# Fitting an antibody Fv to an arginine-rich surface of DnaA

A surface crowded with arginines poses a chemical problem. Its charged groups are well solvated, so a binder that covers them must make up for the water it displaces, while also fitting the serines, leucine and aromatic rings that lie between them. Here that surface belongs to DnaA from Sphingopyxis, the ATPase that initiates chromosomal replication, and the binder is an antibody Fv.

Target sequence: MIPTWYTPPPYIAITDRELVAHIARVHSMTAADLIGPAKHRAVCIVRWRAMKALRDKGRSLSSIARTFNRDHSSVSYALRRAG

Starting design: VH: QVQLPESGPRLVKPSETLSLTCSVSGESISIFNKDWTWIRQHPGKGLEWIGNIDHDGYPTYSPSLKTRLTISIDTSKNQFYLRLNSATAADTAVYYCARDSEIITDDGALTGGLDVWGQGTTVTVSS VL: DIVMTQSPLSLPVTPGEPASISCRSSQSLQASDGVSFLDWYLQKPGQSPQLLIYLASNRASGVPDRFSGSGSGTYFTLKISRVEAEDVGVYYCMQAKSTRYTFGQGTKVEIK

Co-folded model of the target and the binder:
């Protein structure tokens, strides 16, 4: 189920990085804010939503971890929190 | 039953490219919750993870081999590949392919281990 | 990369007795909710490795219940409650916390 705050771009026409940037922009943030090391709750929540969006796009843990420069444990935890 | 036979030349000359194929049978390689993995084992030594690739063709490489290594996938043939350029004697090993499966839970996903392995193929790099 | 260190490297065993292998990691393998990303594999003589334990303590399909895994964070143990002759081979721990996996150096289990 796609949240009302999320307008998905076509999968074929957009990269994973562009999708992350789109979600960041919807929340008045940048892709760099989401990929970077910030641990503020507001940034973490949006980062988890961006990871979930990639998961819903059909990406593996390894693929999402690559995009966010994070490890499997962090992505696995984020997906459990975003649900 | 899923099987992952490896194939390719058993003898490679120094400076040449080591090329291997993993043929996946018993399931489609186009499964989003699996990563397709290469592992090697030098004579008398332990296991070394080399890298993997997902069904969309995005690889992750071991840093020690990254400059010489290419992993690729052909979903129409249900195969994935290893190319290691500029082979040396140090690349002599048994090469395995393996399936890295996720566990999908109500809450999300977890790693489920390298649950299916090929039989391994010995590659010797020698004059 | 995460360094995995096994002990002992060689383990002679008597059939019917328990055995224990330890594995330490250079950094925590534990997620914020307590899940540890540690696997155990067995390579029997002349065979490919096979998965025994995933996520520190879960037995893979078809693995006998005499095998158990425990531990969290940086220290993990594989136990065989009653060793059988078919259990000989080299045991490896592996971390799956990172996207770049690393194995321990292996523990050779053999009948004395």

All structures and outcomes are computed rather than measured, with each effect judged by comparing predicted interfaces. Binder residues carry the label VH or VL, and numbering runs sequentially along each chain, without an antibody numbering scheme. Each step makes one or two replacements in the template, meaning the best design so far.

## The VL loops around target H72 and S73

Step 1 makes VL S98->R in CDR-L3, and the predicted result is far worse than the template. The serine hydrogen-bonds to target H72 through its backbone, whereas the variant cannot be placed on the target with confidence. Arginine has the same backbone atoms, so its bulk or charge is the likely difficulty. Serine stays.

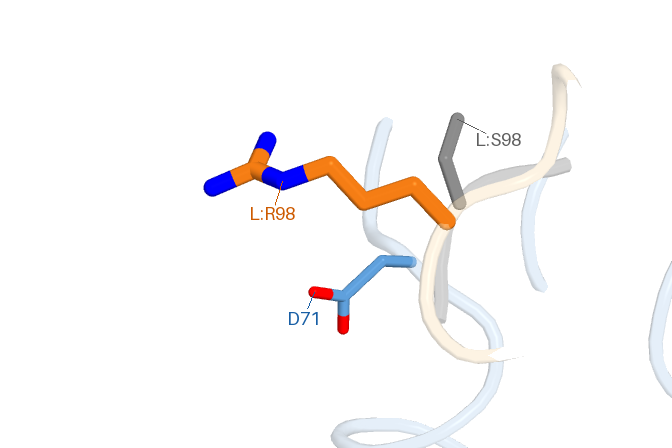
VL S98->R is shown near target D71, with the old side chain in gray, the new one in orange and the target in blue. Throughout, dashed lines are the polar contacts of just the one model drawn; the text follows the consensus of the predictions, so the two can differ.

Step 2 is VL F37->Y in CDR-L1, which according to the structural model greatly decreases binding. The phenylalanine rests against target S73 and S76, and with tyrosine no reliable complex emerges. The two differ by a single hydroxyl, suggesting that this site does not easily take an addition at the tip of the ring. The template is unchanged.

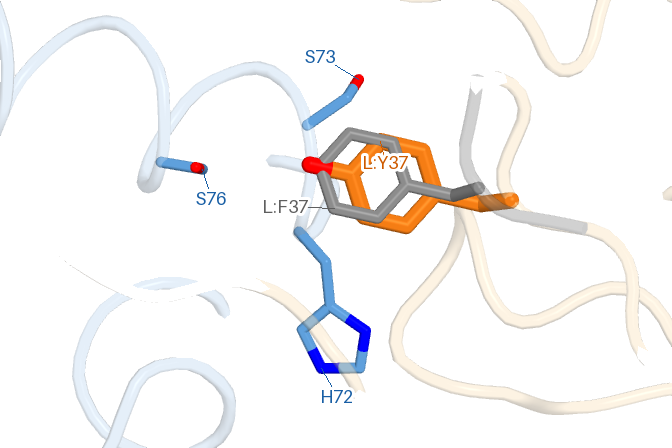
VL F37->Y is shown with target H72, S73 and S76.

## The VH loops along target R59 to R66

Following VH D56->E in step 3, the modelled complex shows improved binding. This CDR-H2 residue forms a salt bridge with target R59 both before and after the replacement. The pairing alone does not explain the gain, although glutamate's extra methylene may let the carboxylate meet the arginine with less strain. The variant becomes the template.

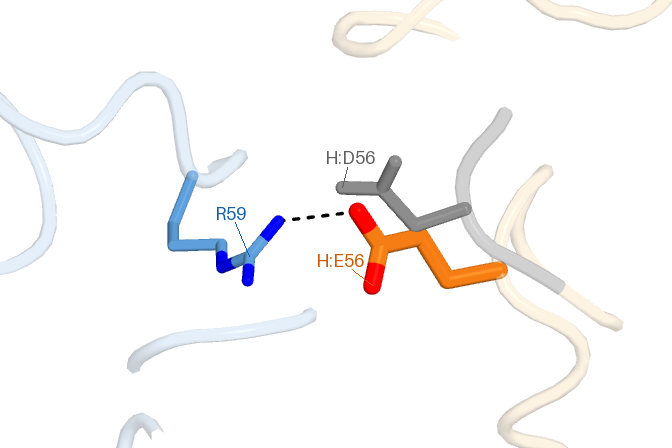
VH D56->E is shown with target R59.

Step 4 makes VH L110->I in CDR-H3, which, per the model, probably lowers affinity sharply. The leucine only grazes target L61, S76 and R80, yet its isomer leaves the binder without a dependable placement. Such light contacts do not account for the loss. Branching next to the backbone may alter the loop's shape, and leucine is retained.

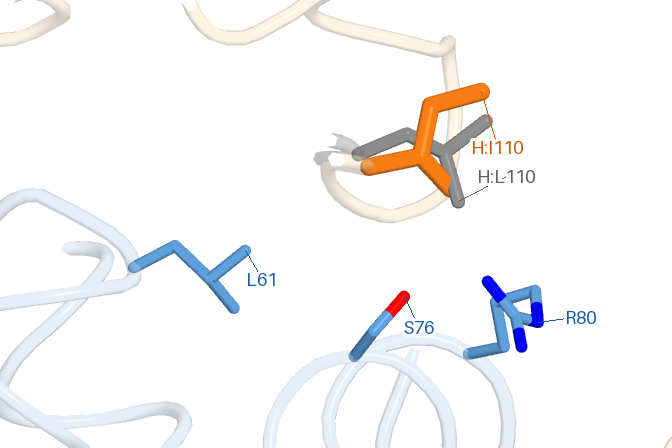
VH L110->I is shown with target L61, S76 and R80.

Step 5 combines VH P59->S in CDR-H2 with VL F37->Y, and the prediction is far worse than for the template. Proline and serine both just brush target R66. The tyrosine keeps the packing against target S73 and hydrogen-bonds to target S76, but VL K97 loses its backbone bond to target S73. Step 2 makes the tyrosine the likelier cause, and a new hydrogen bond evidently does not guarantee a better interface. Neither replacement is kept.

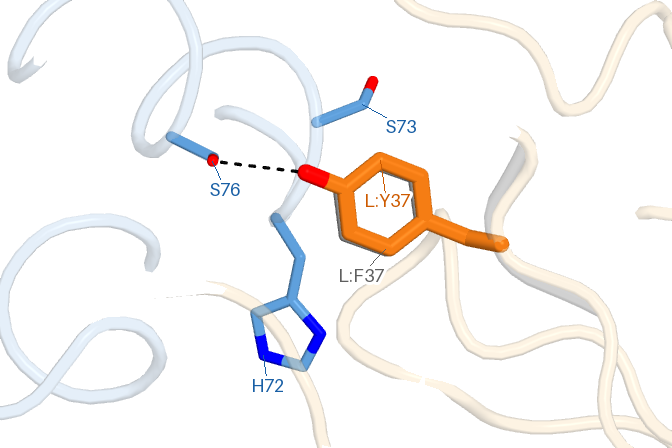
VL F37->Y is shown beside target H72, S73 and S76.

## The charged flanks at target R80 and R55

Step 6 pairs VL A31->D with VL S32->P in CDR-L1, and according to the structural model the pair increases binding. The aspartate preserves alanine's contact with target S73 and adds a salt bridge to target R80. The proline lies against target Y77, as the serine does, and may stiffen the loop. Either effect could help, and the step cannot separate them. Both replacements enter the template.

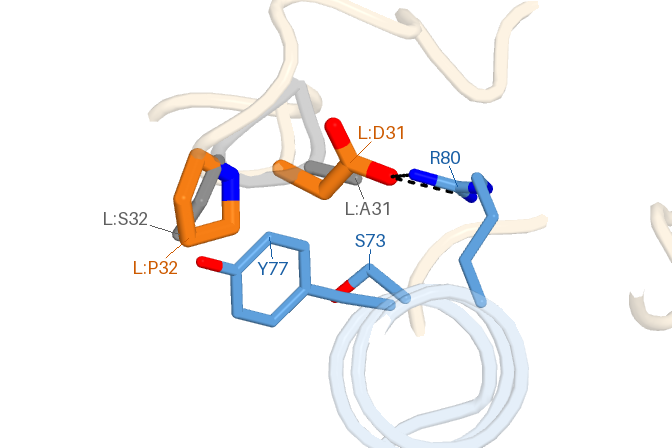
VL A31->D and VL S32->P are shown with target S73, Y77 and R80.

Following VH E102->Q in step 7, the complex shows severely impaired predicted binding. This CDR-H3 glutamate forms a salt bridge with target R55, packs against target S60 and L61, and hydrogen-bonds to the backbone of the latter. Glutamine retains only the contacts with target L61. Since the two side chains are nearly the same size, the loss points to the negative charge. Glutamate stays.

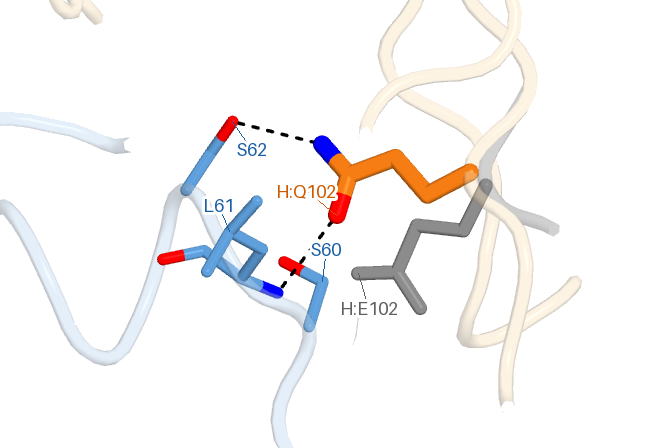
VH E102->Q is shown with target S60, L61 and S62, with the old binder laid onto the new pose.

Step 8 is VL D33->Y in CDR-L1, which the model suggests lowers affinity. The aspartate touches target Y77 and forms a salt bridge with target R80. Tyrosine spreads across target Y77, R80 and R81 but cannot supply the charge, and VL D31 loses its contact with target S73. Broader packing seems a poor exchange for the ion pair, and the template stands.

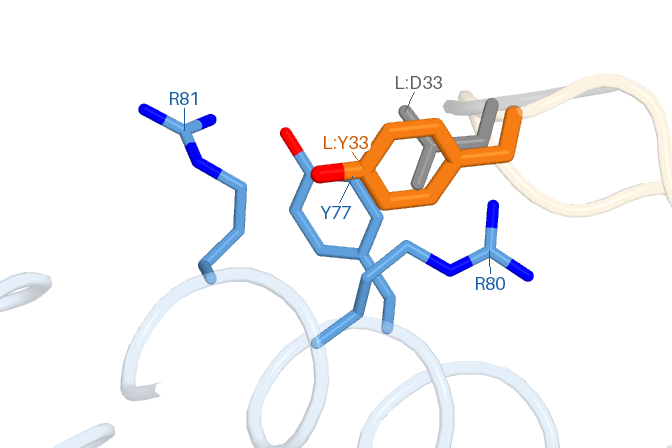
VL D33->Y is shown with target Y77, R80 and R81.

Step 9 joins VH D35->Y in CDR-H1 to VL D31->L, and the computed result falls far below the template. The VH aspartate hydrogen-bonds to target S62, while the VL aspartate touches target S73 and pairs with target R80. With both exchanged for larger, uncharged residues, no trustworthy binding geometry appears. Either replacement could be responsible, and both are discarded.

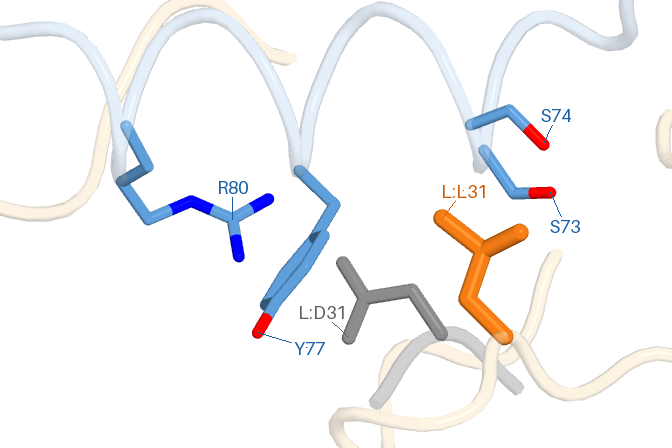
VL D31->L is shown with target S73, S74, Y77 and R80, with the variant laid onto the earlier design's pose.

Step 10 makes VL D33->I, which decreases binding according to the structural model. Isoleucine sits against target Y77 and R80, but the aspartate's salt bridge to that arginine is gone. An aromatic and an aliphatic residue now give the same outcome, strengthening the inference that charge matters at this position. Aspartate remains.

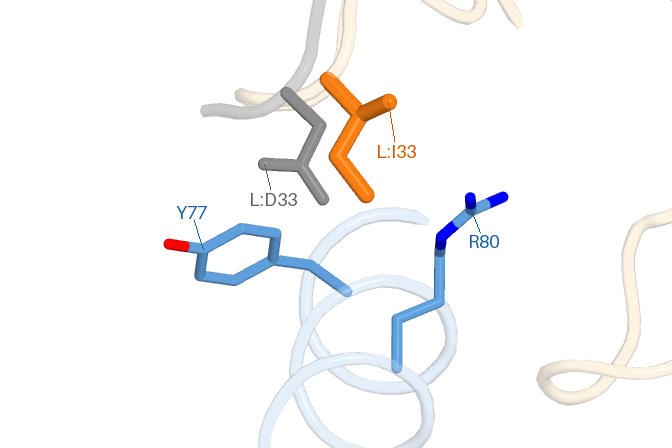
VL D33->I is shown with target Y77 and R80.

## The loops surrounding target L61 and H72

Following VH G112->K in step 11, the modelled complex binds better. The CDR-H3 glycine has no lasting contact with the target, whereas lysine lies against target L61 and hydrogen-bonds to target S62.

Other contacts shift too. VH F32 gains packing with target R59 and S60, and VH L110 with target L61. Meanwhile VH E56 loses packing with target R59, VH E102 loses it with target L61, and VH D107 gives up a backbone bond to target R80. Lysine may suit this spot, despite the target's positive charge, because it offers a hydrocarbon stem to leucine and a polar tip to serine. It joins the template.

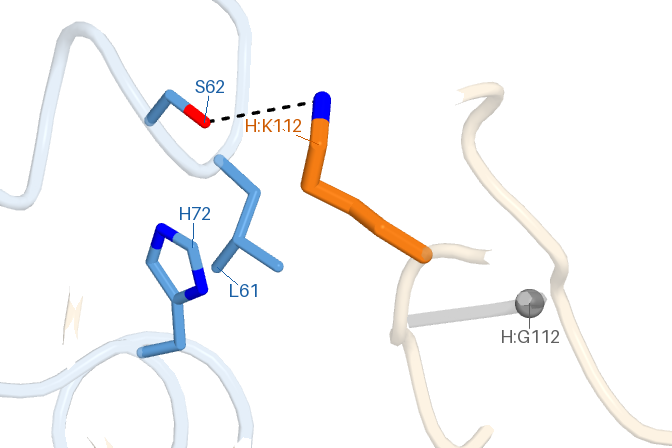
VH G112->K is shown with target L61, S62 and H72.

Step 12 combines VH I104->V in CDR-H3 with VL K97->R in CDR-L3, and per the model affinity probably changes little. Valine gives up only a glancing contact with target R55. Arginine reproduces the lysine's salt bridge to target D71 and its backbone bonds to target H72 and S73. The preserved chemistry fits the similar outcome, and the template is kept as it is.

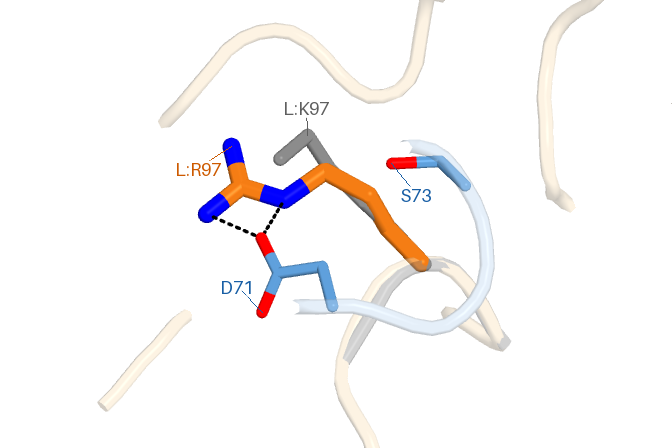
VL K97->R is shown with target D71 and S73.

Step 13 makes VH E102->P and VL S98->L, a pair predicted to be far worse than the template. The variant has no convincing placement on the target. Proline cannot reproduce the glutamate's salt bridge to target R55, and leucine adds bulk where the serine's backbone bonds to target H72. Steps 7 and 1 cast suspicion on both positions, but their shares are unknown. Neither replacement is carried forward.

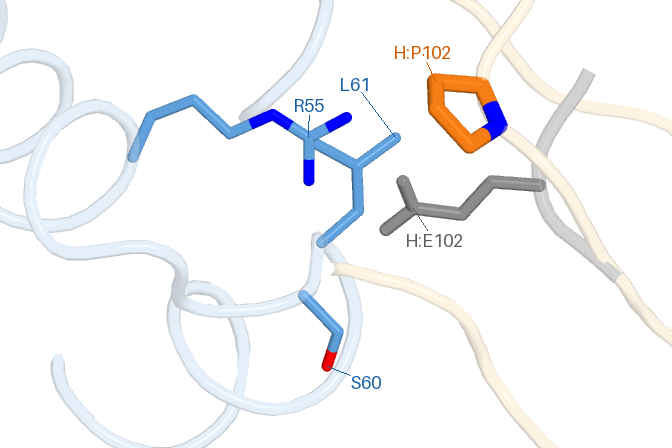
VH E102->P is shown with target R55, S60 and L61.

Step 14 is VH T111->F in CDR-H3, and the structural model indicates a large decrease in binding. In the template the threonine only skims target L61, and phenylalanine finds no steady partner. VH F32 loses its packing with target R59, although VH T60 gains a hydrogen bond to target R66, VH E102 regains packing with target L61, and the VL A96 backbone bonds to target H72. These contacts do not explain the drop, which may reflect a large ring fitting poorly within the loop. Threonine stays.

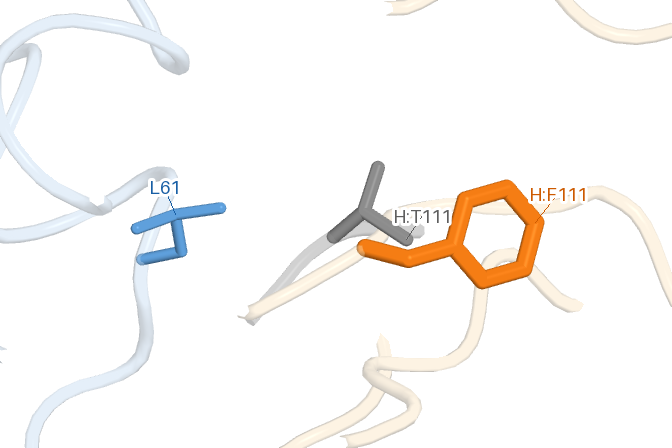
VH T111->F is shown with target L61.

Following VH F32->P in CDR-H1 and VL A96->V in CDR-L3, the complex in step 15 shows improved predicted binding. Proline gives up the phenylalanine's packing against target R59 and S60 and makes no persistent contact itself. Valine forms a backbone hydrogen bond to target H72, which the alanine scarcely reaches. Both new residues restrict backbone motion and may settle their loops, but neither can be credited alone. Both are kept.

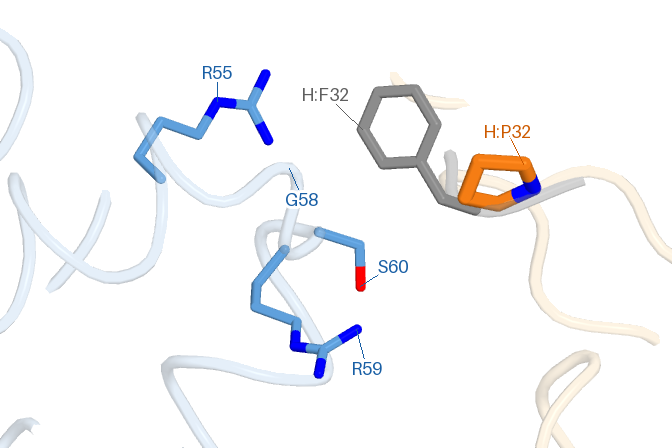
VH F32->P is shown with target R55, G58, R59 and S60.

## The interface as a whole

The best design overall comes from step 15 and is predicted to be far better than the start. It carries VH F32->P, D56->E and G112->K, together with VL A31->D, S32->P and A96->V, and its interface is modelled with confidence.

Final design: VH: QVQLPESGPRLVKPSETLSLTCSVSGESISIPNKDWTWIRQHPGKGLEWIGNIDHEGYPTYSPSLKTRLTISIDTSKNQFYLRLNSATAADTAVYYCARDSEIITDDGALTKGLDVWGQGTTVTVSS VL: DIVMTQSPLSLPVTPGEPASISCRSSQSLQDPDGVSFLDWYLQKPGQSPQLLIYLASNRASGVPDRFSGSGSGTYFTLKISRVEAEDVGVYYCMQVKSTRYTFGQGTKVEIK

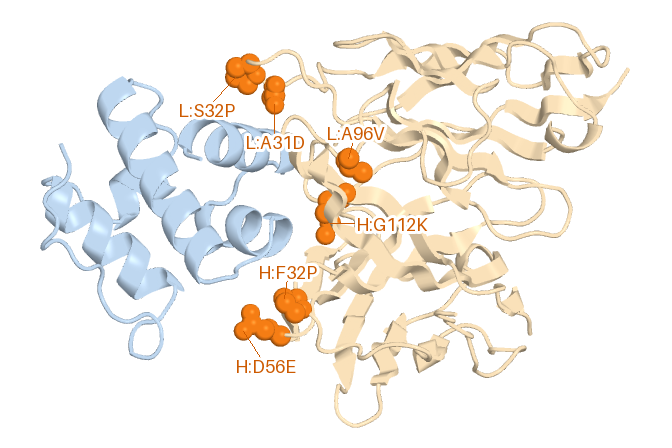
The final complex is shown with the target in pale blue, the binder in pale orange and the side chains that differ from the start as orange spheres.

The predictions favor carboxylates facing the target's arginines. VH E102 pairs with target R55, VH E56 with target R59, VL D31 with target R80, and VL D33 with target R80 and R81. The case for charge is clearest at VH E102 and VL D33, where single neutral replacements fare worse, while VH position 56 prefers the longer acid. VH D54 also pairs with target R66 and VH D35 hydrogen-bonds to target S62, though neither is tested alone.

Between the charges, the favored design sets the long side chains of VH L110 and K112 against target L61, the plain ring of VL F37 against target S73 and S76, and VL P32 against target Y77. The backbone of VL residues 96 to 98 holds target H72 and S73, and a positive side chain at VL position 97, apparently either lysine or arginine, meets target D71.

The predictions argue against trading salt bridges for nonpolar packing, adding a hydroxyl to VL F37, moving the branch of VH L110, or placing bulky residues at VL S98 and VH T111. Even side chains that hardly meet the target can matter, probably because they shape the loops that do.